Shaping a small helical binder for an FMN-binding protein

How does a small protein hold on to a surface that mixes acids, bases and greasy side chains? Charges need partners, buried polar groups need hydrogen bonds to replace lost water, and nonpolar groups need a close fit. Our target is a pyridoxamine 5'-phosphate oxidase-related, FMN-binding protein from the Terrabacteria group.

Here is the target: MDLEEAVAVVRQQHRAVLSTLRADGTPQMSPVLATTDDAGHVTVSTSEKSAKVRNLRRDPRAWLCVLPDEFFGRWVQVEGDVEIVELPDAMPLLEEYFRSISGEHDDWEQYRAAMRDEGRVLLRVTPTRAVSAPTG

And here is the starting binder, 82 residues long: GTEARRRLAYIIEALYEQGLLPPGWALVAIRVLLRTTAFTPEEVEQLRARIAEYRAQLRENGENPAEYDDDDDQFEALLRAQ

Folding the sequences together gives this model.
């Protein structure tokens, strides 16, 4: 599966497991919601205080296994390098991330306040490799 | 929908007050609901106060509230599937 095809899958299927590297080189895996932007990045919203962000500040490599919405659906793995975008620059990216996955928020001012209160960041993954299971 | 998610916030608080939900789970759930669901300004203030209370309870129990910062996205994904 080429990178462009994999990115298109992430635009449609958002549930994923993100893997990052601990200091000792072992993986840390956590569930995330992923989507894409118009420039072909895979995007993930998370807390700046999370272990995944601490790991990515040290080693910016990430692996995402993007899960199908259906039991017999196709999974995709995307690998890449992560840019951590912080507030305030992250705010328009966090809004687009939410819009892509969930549609319009009923109160964008409340959303923005929550992003600031939680210290949310936008992980912007530049894909370097993609793998998928064969379809049946 | 939106109204079901608003009611879920009240249910989470009720379960916590009855000792049926640990503060770590309450923290994750309320934090996700606060960012994904529109509430009145008074409700937002109340929910922020609840988050502070859950963090304080975790510390009193000898836990680090920051360890719960990684677990939000599973709950958010569940809400989306509804």

Every structure and every effect on binding comes from prediction, and none is measured. Mutations are always in the binder, and each variant is built on, and compared with, the best design so far.

We begin with T37->L, V44->A and D70->Q. The T37 backbone hydrogen-bonds to target Q110, V44 rests against that same glutamine, and D70 meets target S50 and A51 while pairing with K52. Predicted affinity falls far below that of the starting design. No reliable bound arrangement emerges. Disturbing two separate patches may be too much, but we cannot single out one mutation.

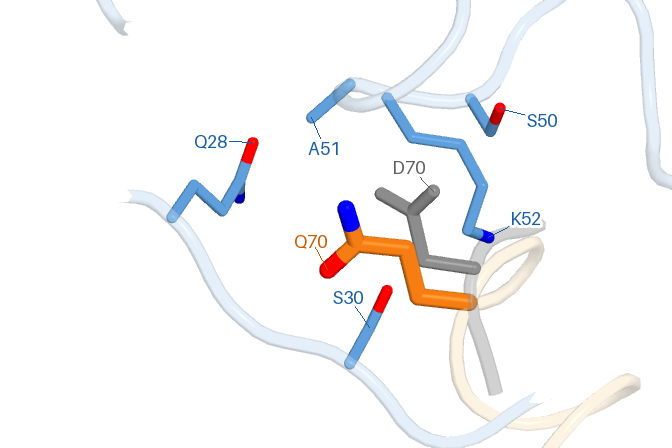
D70->Q near target S50, A51 and K52, with the old side chain gray, the new one orange and target residues blue. Each close-up shows one of several predicted models, with close polar atoms joined by dashes; only those that persist from model to model count as bonds in the text.

Now take R80->L, in the fourth helix, where the arginine hydrogen-bonds to the backbone of target I101. This variant is predicted to bind about as strongly. Leucine lies against target L33 instead, and binder E76 picks up a salt bridge to target R120, so gains may offset the lost bond.

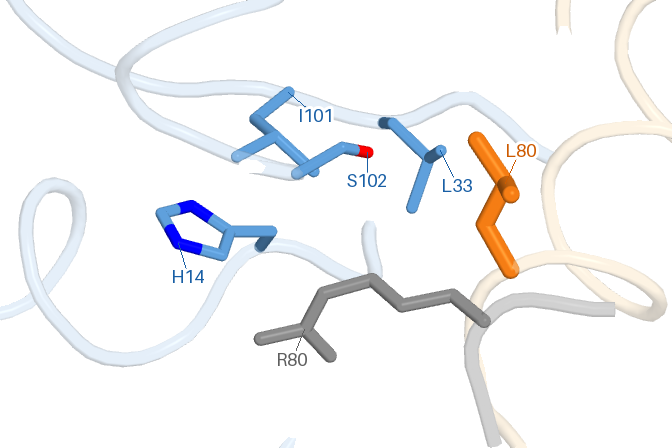
R80->L beside target L33 and I101.

Next come F39->W, D73->R and A77->M. The F39 backbone bonds to target Q110, D73 touches V32 and pairs with R120, and A77 sits against R15 and L33. Here predicted binding goes down sharply, and the complex has no dependable model. Putting arginine opposite target R120 could turn attraction into repulsion, though the two other enlarged side chains may also clash.

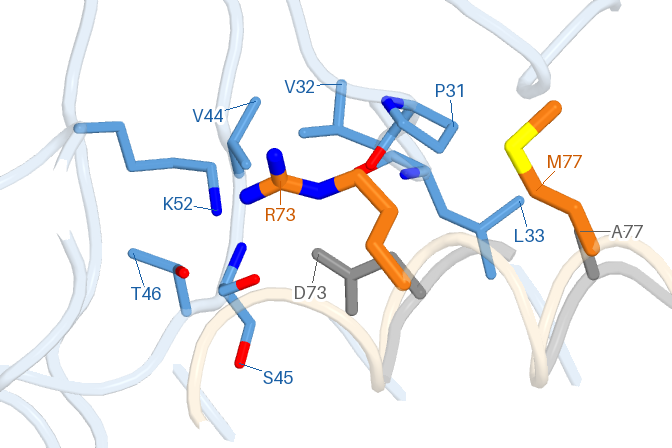
D73->R and A77->M near target V32, L33 and K52, with the variant laid onto the earlier design's pose.

Consider I11->E, A66->D and A77->V. Neither I11 nor A66 has a steady target contact, while A77 touches target R15 and L33. In this variant, predicted recognition of the target improves, and we carry all three mutations forward. Valine reaches target P31 and V32 as well, D66 forms a salt bridge with K49, and E11 makes no lasting contact. Binder D69 also gains a hydrogen bond to target S47. Fuller nonpolar packing and a new charge pair plausibly help, although their shares are unknown.

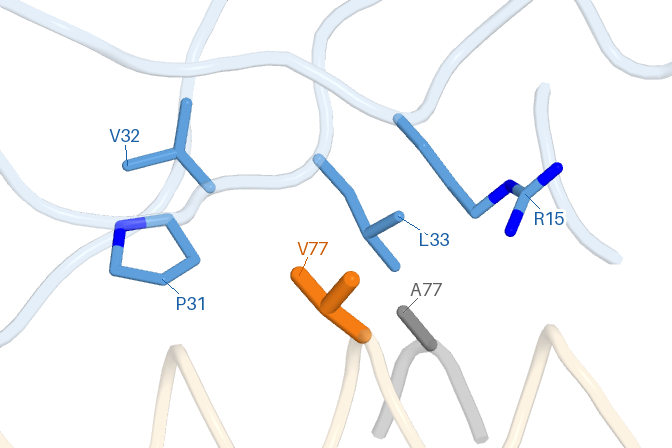
A77->V among target R15, P31, V32 and L33.

T37->V changes the loop residue whose backbone bonds to target Q110. It is expected to leave binding about as it is. The bond survives, as we might expect when it does not use the threonine hydroxyl, although binder R35 loses some packing against target E118 and R120.

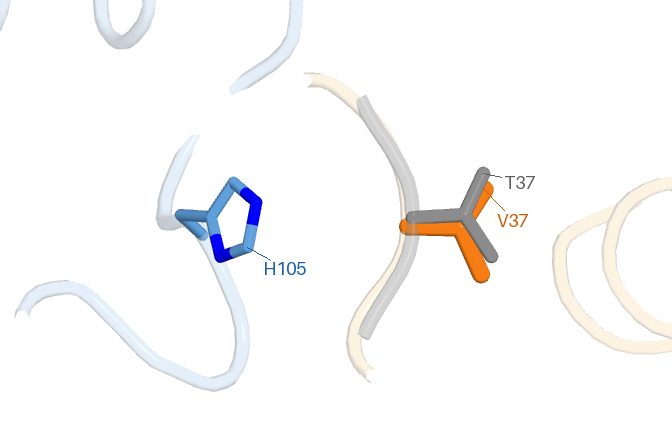
T37->V near target H105.

What about R35->E? This arginine in the second helix packs against target M115, E118 and R120, pairs with E118, and makes a backbone hydrogen bond with H105. Predicted binding afterward is far weaker, with no convincing placement on the target. As a lone mutation, it shows that this position matters. Glutamate presumably repels E118 and is too short to reproduce the packing.

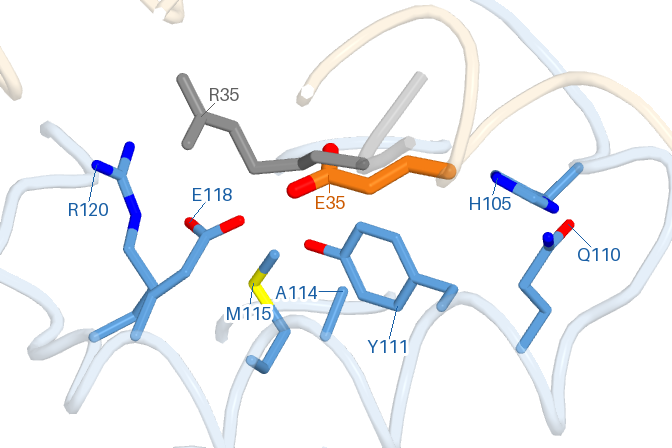
R35->E near target H105, M115, E118 and R120.

We turn to R31->L, R48->L and D72->I. R31 grazes target E118, R48 pairs with D117, and D72 pairs with R120 while lying near E118. Computed affinity stands far below that of the best design so far, and the binder finds no clear resting place. Stripping these charges together may leave the target's charged groups poorly compensated.

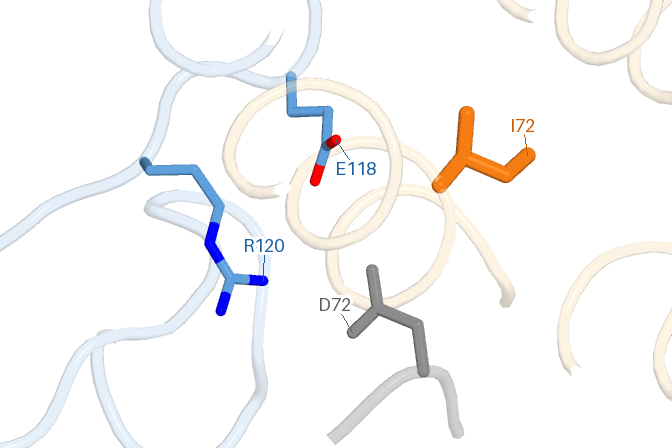
D72->I near target E118 and R120, with the variant laid onto the earlier design's pose.

R48->Y, on its own, replaces the third-helix arginine that pairs with target D117. This variant is predicted to bind more strongly, and becomes the best design so far. Tyrosine packs against D117 without a salt bridge. An exposed charge pair often earns little in water, so a broad ring lying on the target's helix may be worth more.

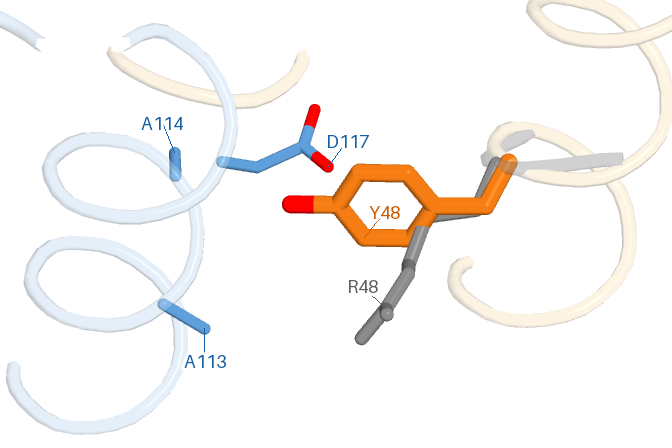
R48->Y beside target A113, A114 and D117.

With tyrosine in place, we revisit T37->V, where the backbone still bonds to target Q110. Predicted binding stays put. That bond persists, and binder R31 gains a salt bridge to target E118. Again the hydroxyl looks dispensable, and again we keep threonine.

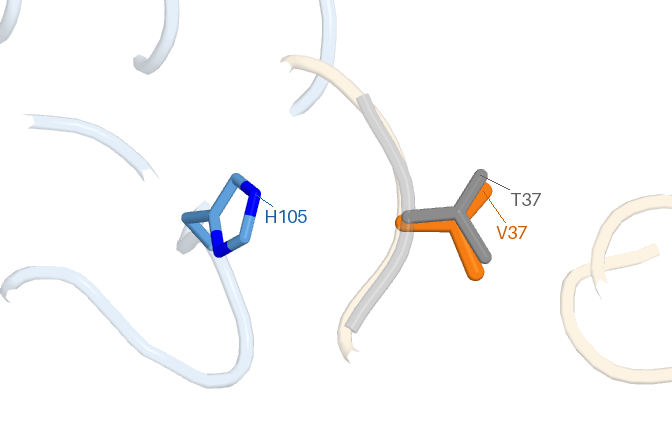
T37->V in the Y48 design, near target H105.

Now we combine D73->T, Q74->A and E76->R. By this stage D73 hydrogen-bonds to target T46 and pairs with both K52 and R120, while Q74 touches P31 and E76 touches L33. Modelled recognition is poorer than in the best design so far. The binder shifts, and none of the new residues holds a steady contact. Binder D71 takes up target T46 and R120, but D69 and D70 lose their hydrogen bonds to S47 and A51. The substitute network apparently does not make up the loss.

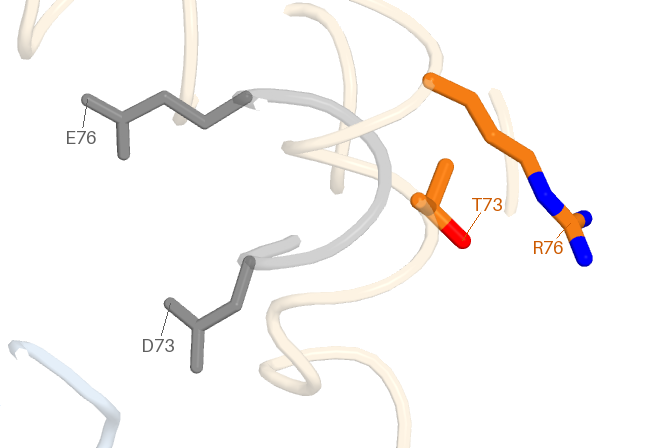
D73->T and E76->R, with the old binder laid onto the new pose and no target residue near enough to draw.

Take Y10->D, Y48->W and R80->L. Y10 has no steady target contact, Y48 lies on target D117, and R80 now packs against L33 and I101 besides bonding to the I101 backbone. Together they are expected to weaken binding. Tryptophan adds contact with target A114, leucine keeps the packing without the bond, and D10 has no steady partner. These contacts do not readily explain the decline.

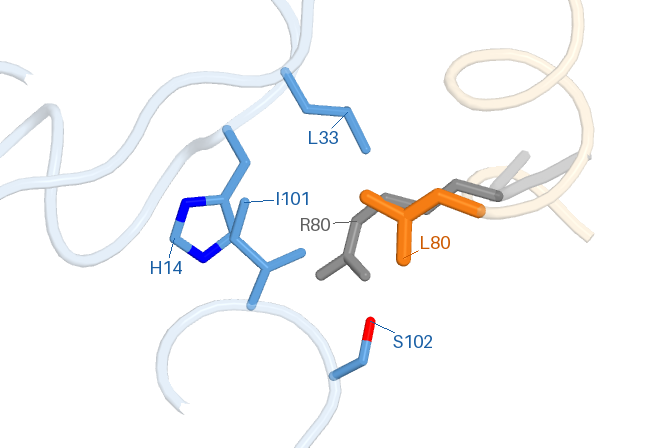
R80->L near target L33, I101 and S102.

Then we have L34->M, T37->A and D69->M. The backbones of L34 and T37 bond to target Q110, while D69 bonds to S47 and touches K49. Binding is computed to be much weaker. Both backbone bonds remain, but M69 merely rests against S47. Losing the aspartate's polar contact may contribute, and the other mutations could alter the binder's own packing; the size of the drop remains unexplained.

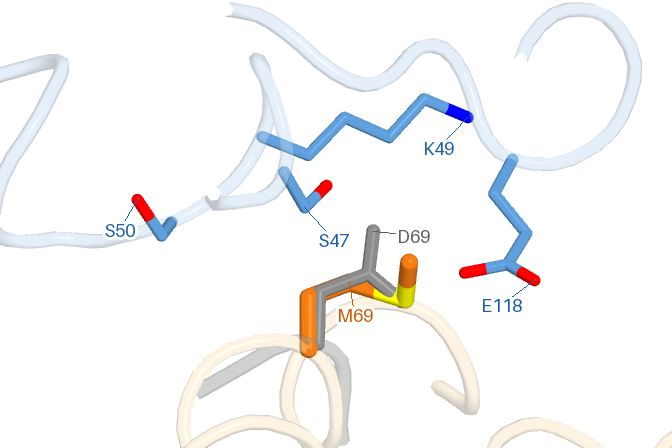
D69->M near target S47, K49 and S50.

We return to R80->L alone, replacing the arginine that touches target L33 and bonds to I101. Predicted affinity is about level with that of the best design so far. Leucine packs against both residues, and binder D70 regains a salt bridge to target K52. This suggests that the decline in the variant with Y10->D and Y48->W involves one or both of those mutations.

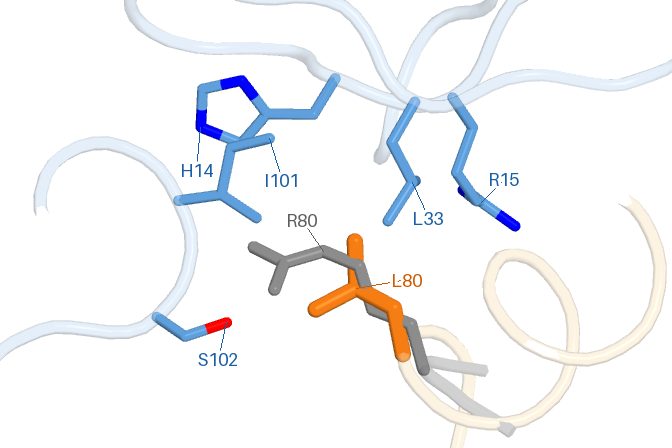
R80->L beside target R15, L33 and I101.

Next are three conservative mutations, D69->E, V77->L and R80->K. D69 bonds to target S47, V77 sits among R15, P31, V32 and L33, and R80 meets L33 and I101. The variant is predicted to bind less strongly. Those contacts all persist, and E69 even reaches target S50, but binder D73 stops packing against target T46. Perhaps the longer side chains at 69 and 77 disturb the helix's seating.

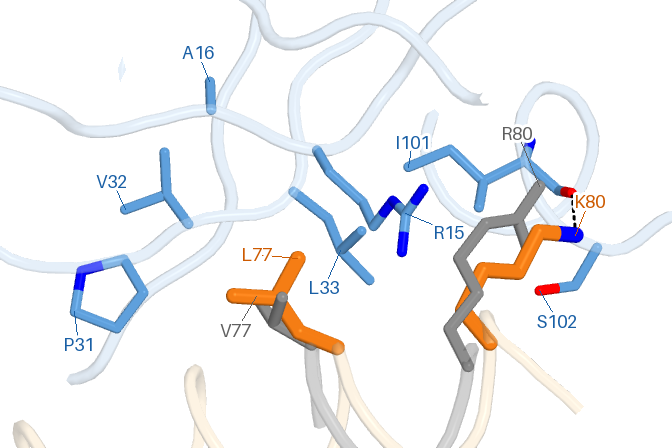
V77->L and R80->K near target R15, P31, L33 and I101.

R31->L, alone this time, changes an arginine lying against target E118. Predicted binding goes down. Leucine still touches E118, so contact by itself seems insufficient. A positive charge probably suits this acidic neighborhood even without a steady salt bridge.

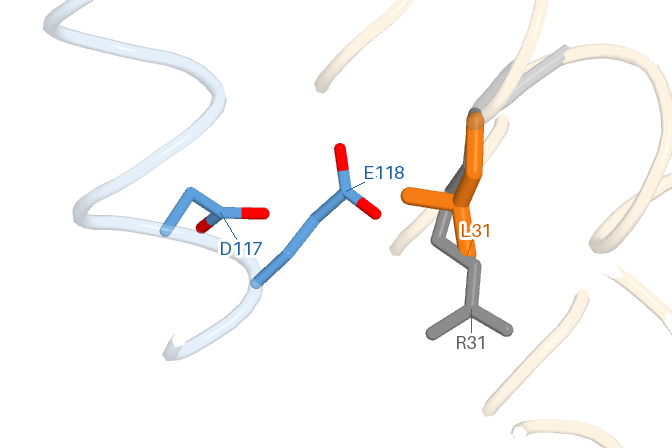
R31->L beside target D117 and E118.

Consider A38->K, F39->M and D73->N. A38 touches target D106, the F39 backbone bonds to Q110, and D73 engages T46, K52 and R120. Recognition is predicted to be poorer. K38 extends to target D107 and M39 adds packing on Q110, but N73 touches only V32. Neutralizing an acid that sits between two bases is a plausible cause, though it is not tested alone.

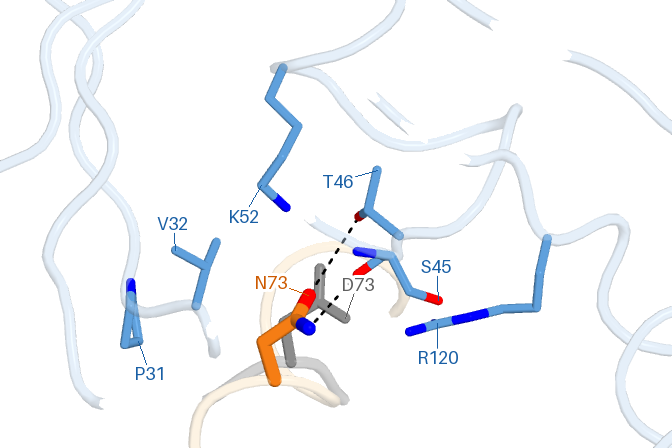
D73->N near target V32, T46, K52 and R120.

R80->Q brings us back to the side chain that meets target L33 and I101. It is expected to leave binding essentially unchanged. Glutamine keeps only L33, while binder A81 touches target R15 and binder R31 pairs with target E118. The bond to I101 again looks optional.

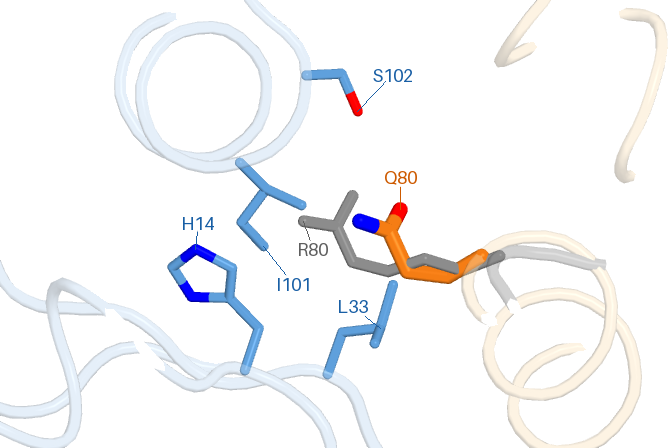
R80->Q near target L33 and I101.

Now join T36->H and D66->N to R80->Q. T36 rests on target F98, D66 pairs with K49, and R80 meets L33 and I101. Predicted binding is weaker. Histidine still touches F98, glutamine keeps L33, and N66 touches K49 without the salt bridge, which binder D69 takes over. Since R80->Q alone changes little, suspicion falls on the lost charge at 66 or the bulkier residue at 36.

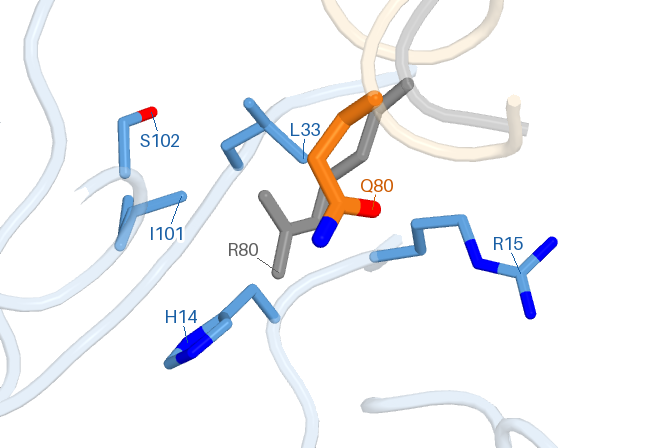
R80->Q near target R15, L33 and I101.

The best design overall therefore carries I11->E, R48->Y, A66->D and A77->V. It is predicted to bind far better than the starting design, with a confidently modelled interface.

Here is its sequence: GTEARRRLAYEIEALYEQGLLPPGWALVAIRVLLRTTAFTPEEVEQLYARIAEYRAQLRENGENPDEYDDDDDQFEVLLRAQ

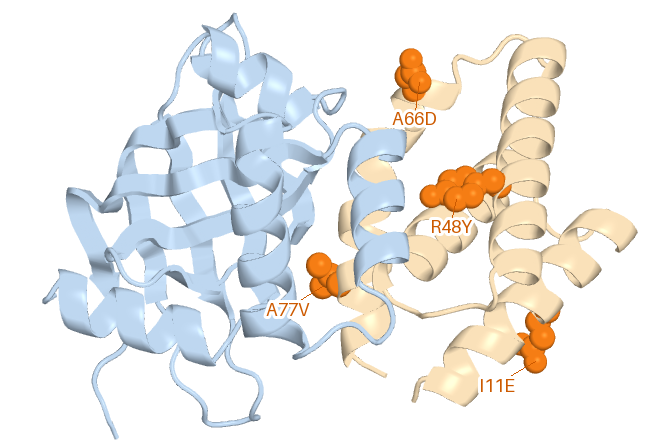
The final complex, with the target pale blue, the binder pale orange and side chains that differ from the start as orange spheres.

So what does this target want? The predictions favor arginines at binder positions 31 and 35, facing target E118, and tyrosine at 48, lying against D117. The backbone of binder residues 34, 37 and 39 holds target Q110. Along the fourth helix, the predictions favor aspartates: binder D66 by target K49, D69 by S47, D70 by A51, D72 by R120, and D73 between K52 and R120. A compact valine at 77 suits the patch around target P31, V32 and L33. The evidence for those fourth-helix choices comes from combined mutations, so it is less certain.

Position 37 tolerates valine, and position 80 accepts leucine or glutamine. The predictions argue against reversing the charge at 35, putting leucine at 31, or stripping acids from the fourth helix, and they give no reason to assume that a larger side chain with more contacts makes a better design.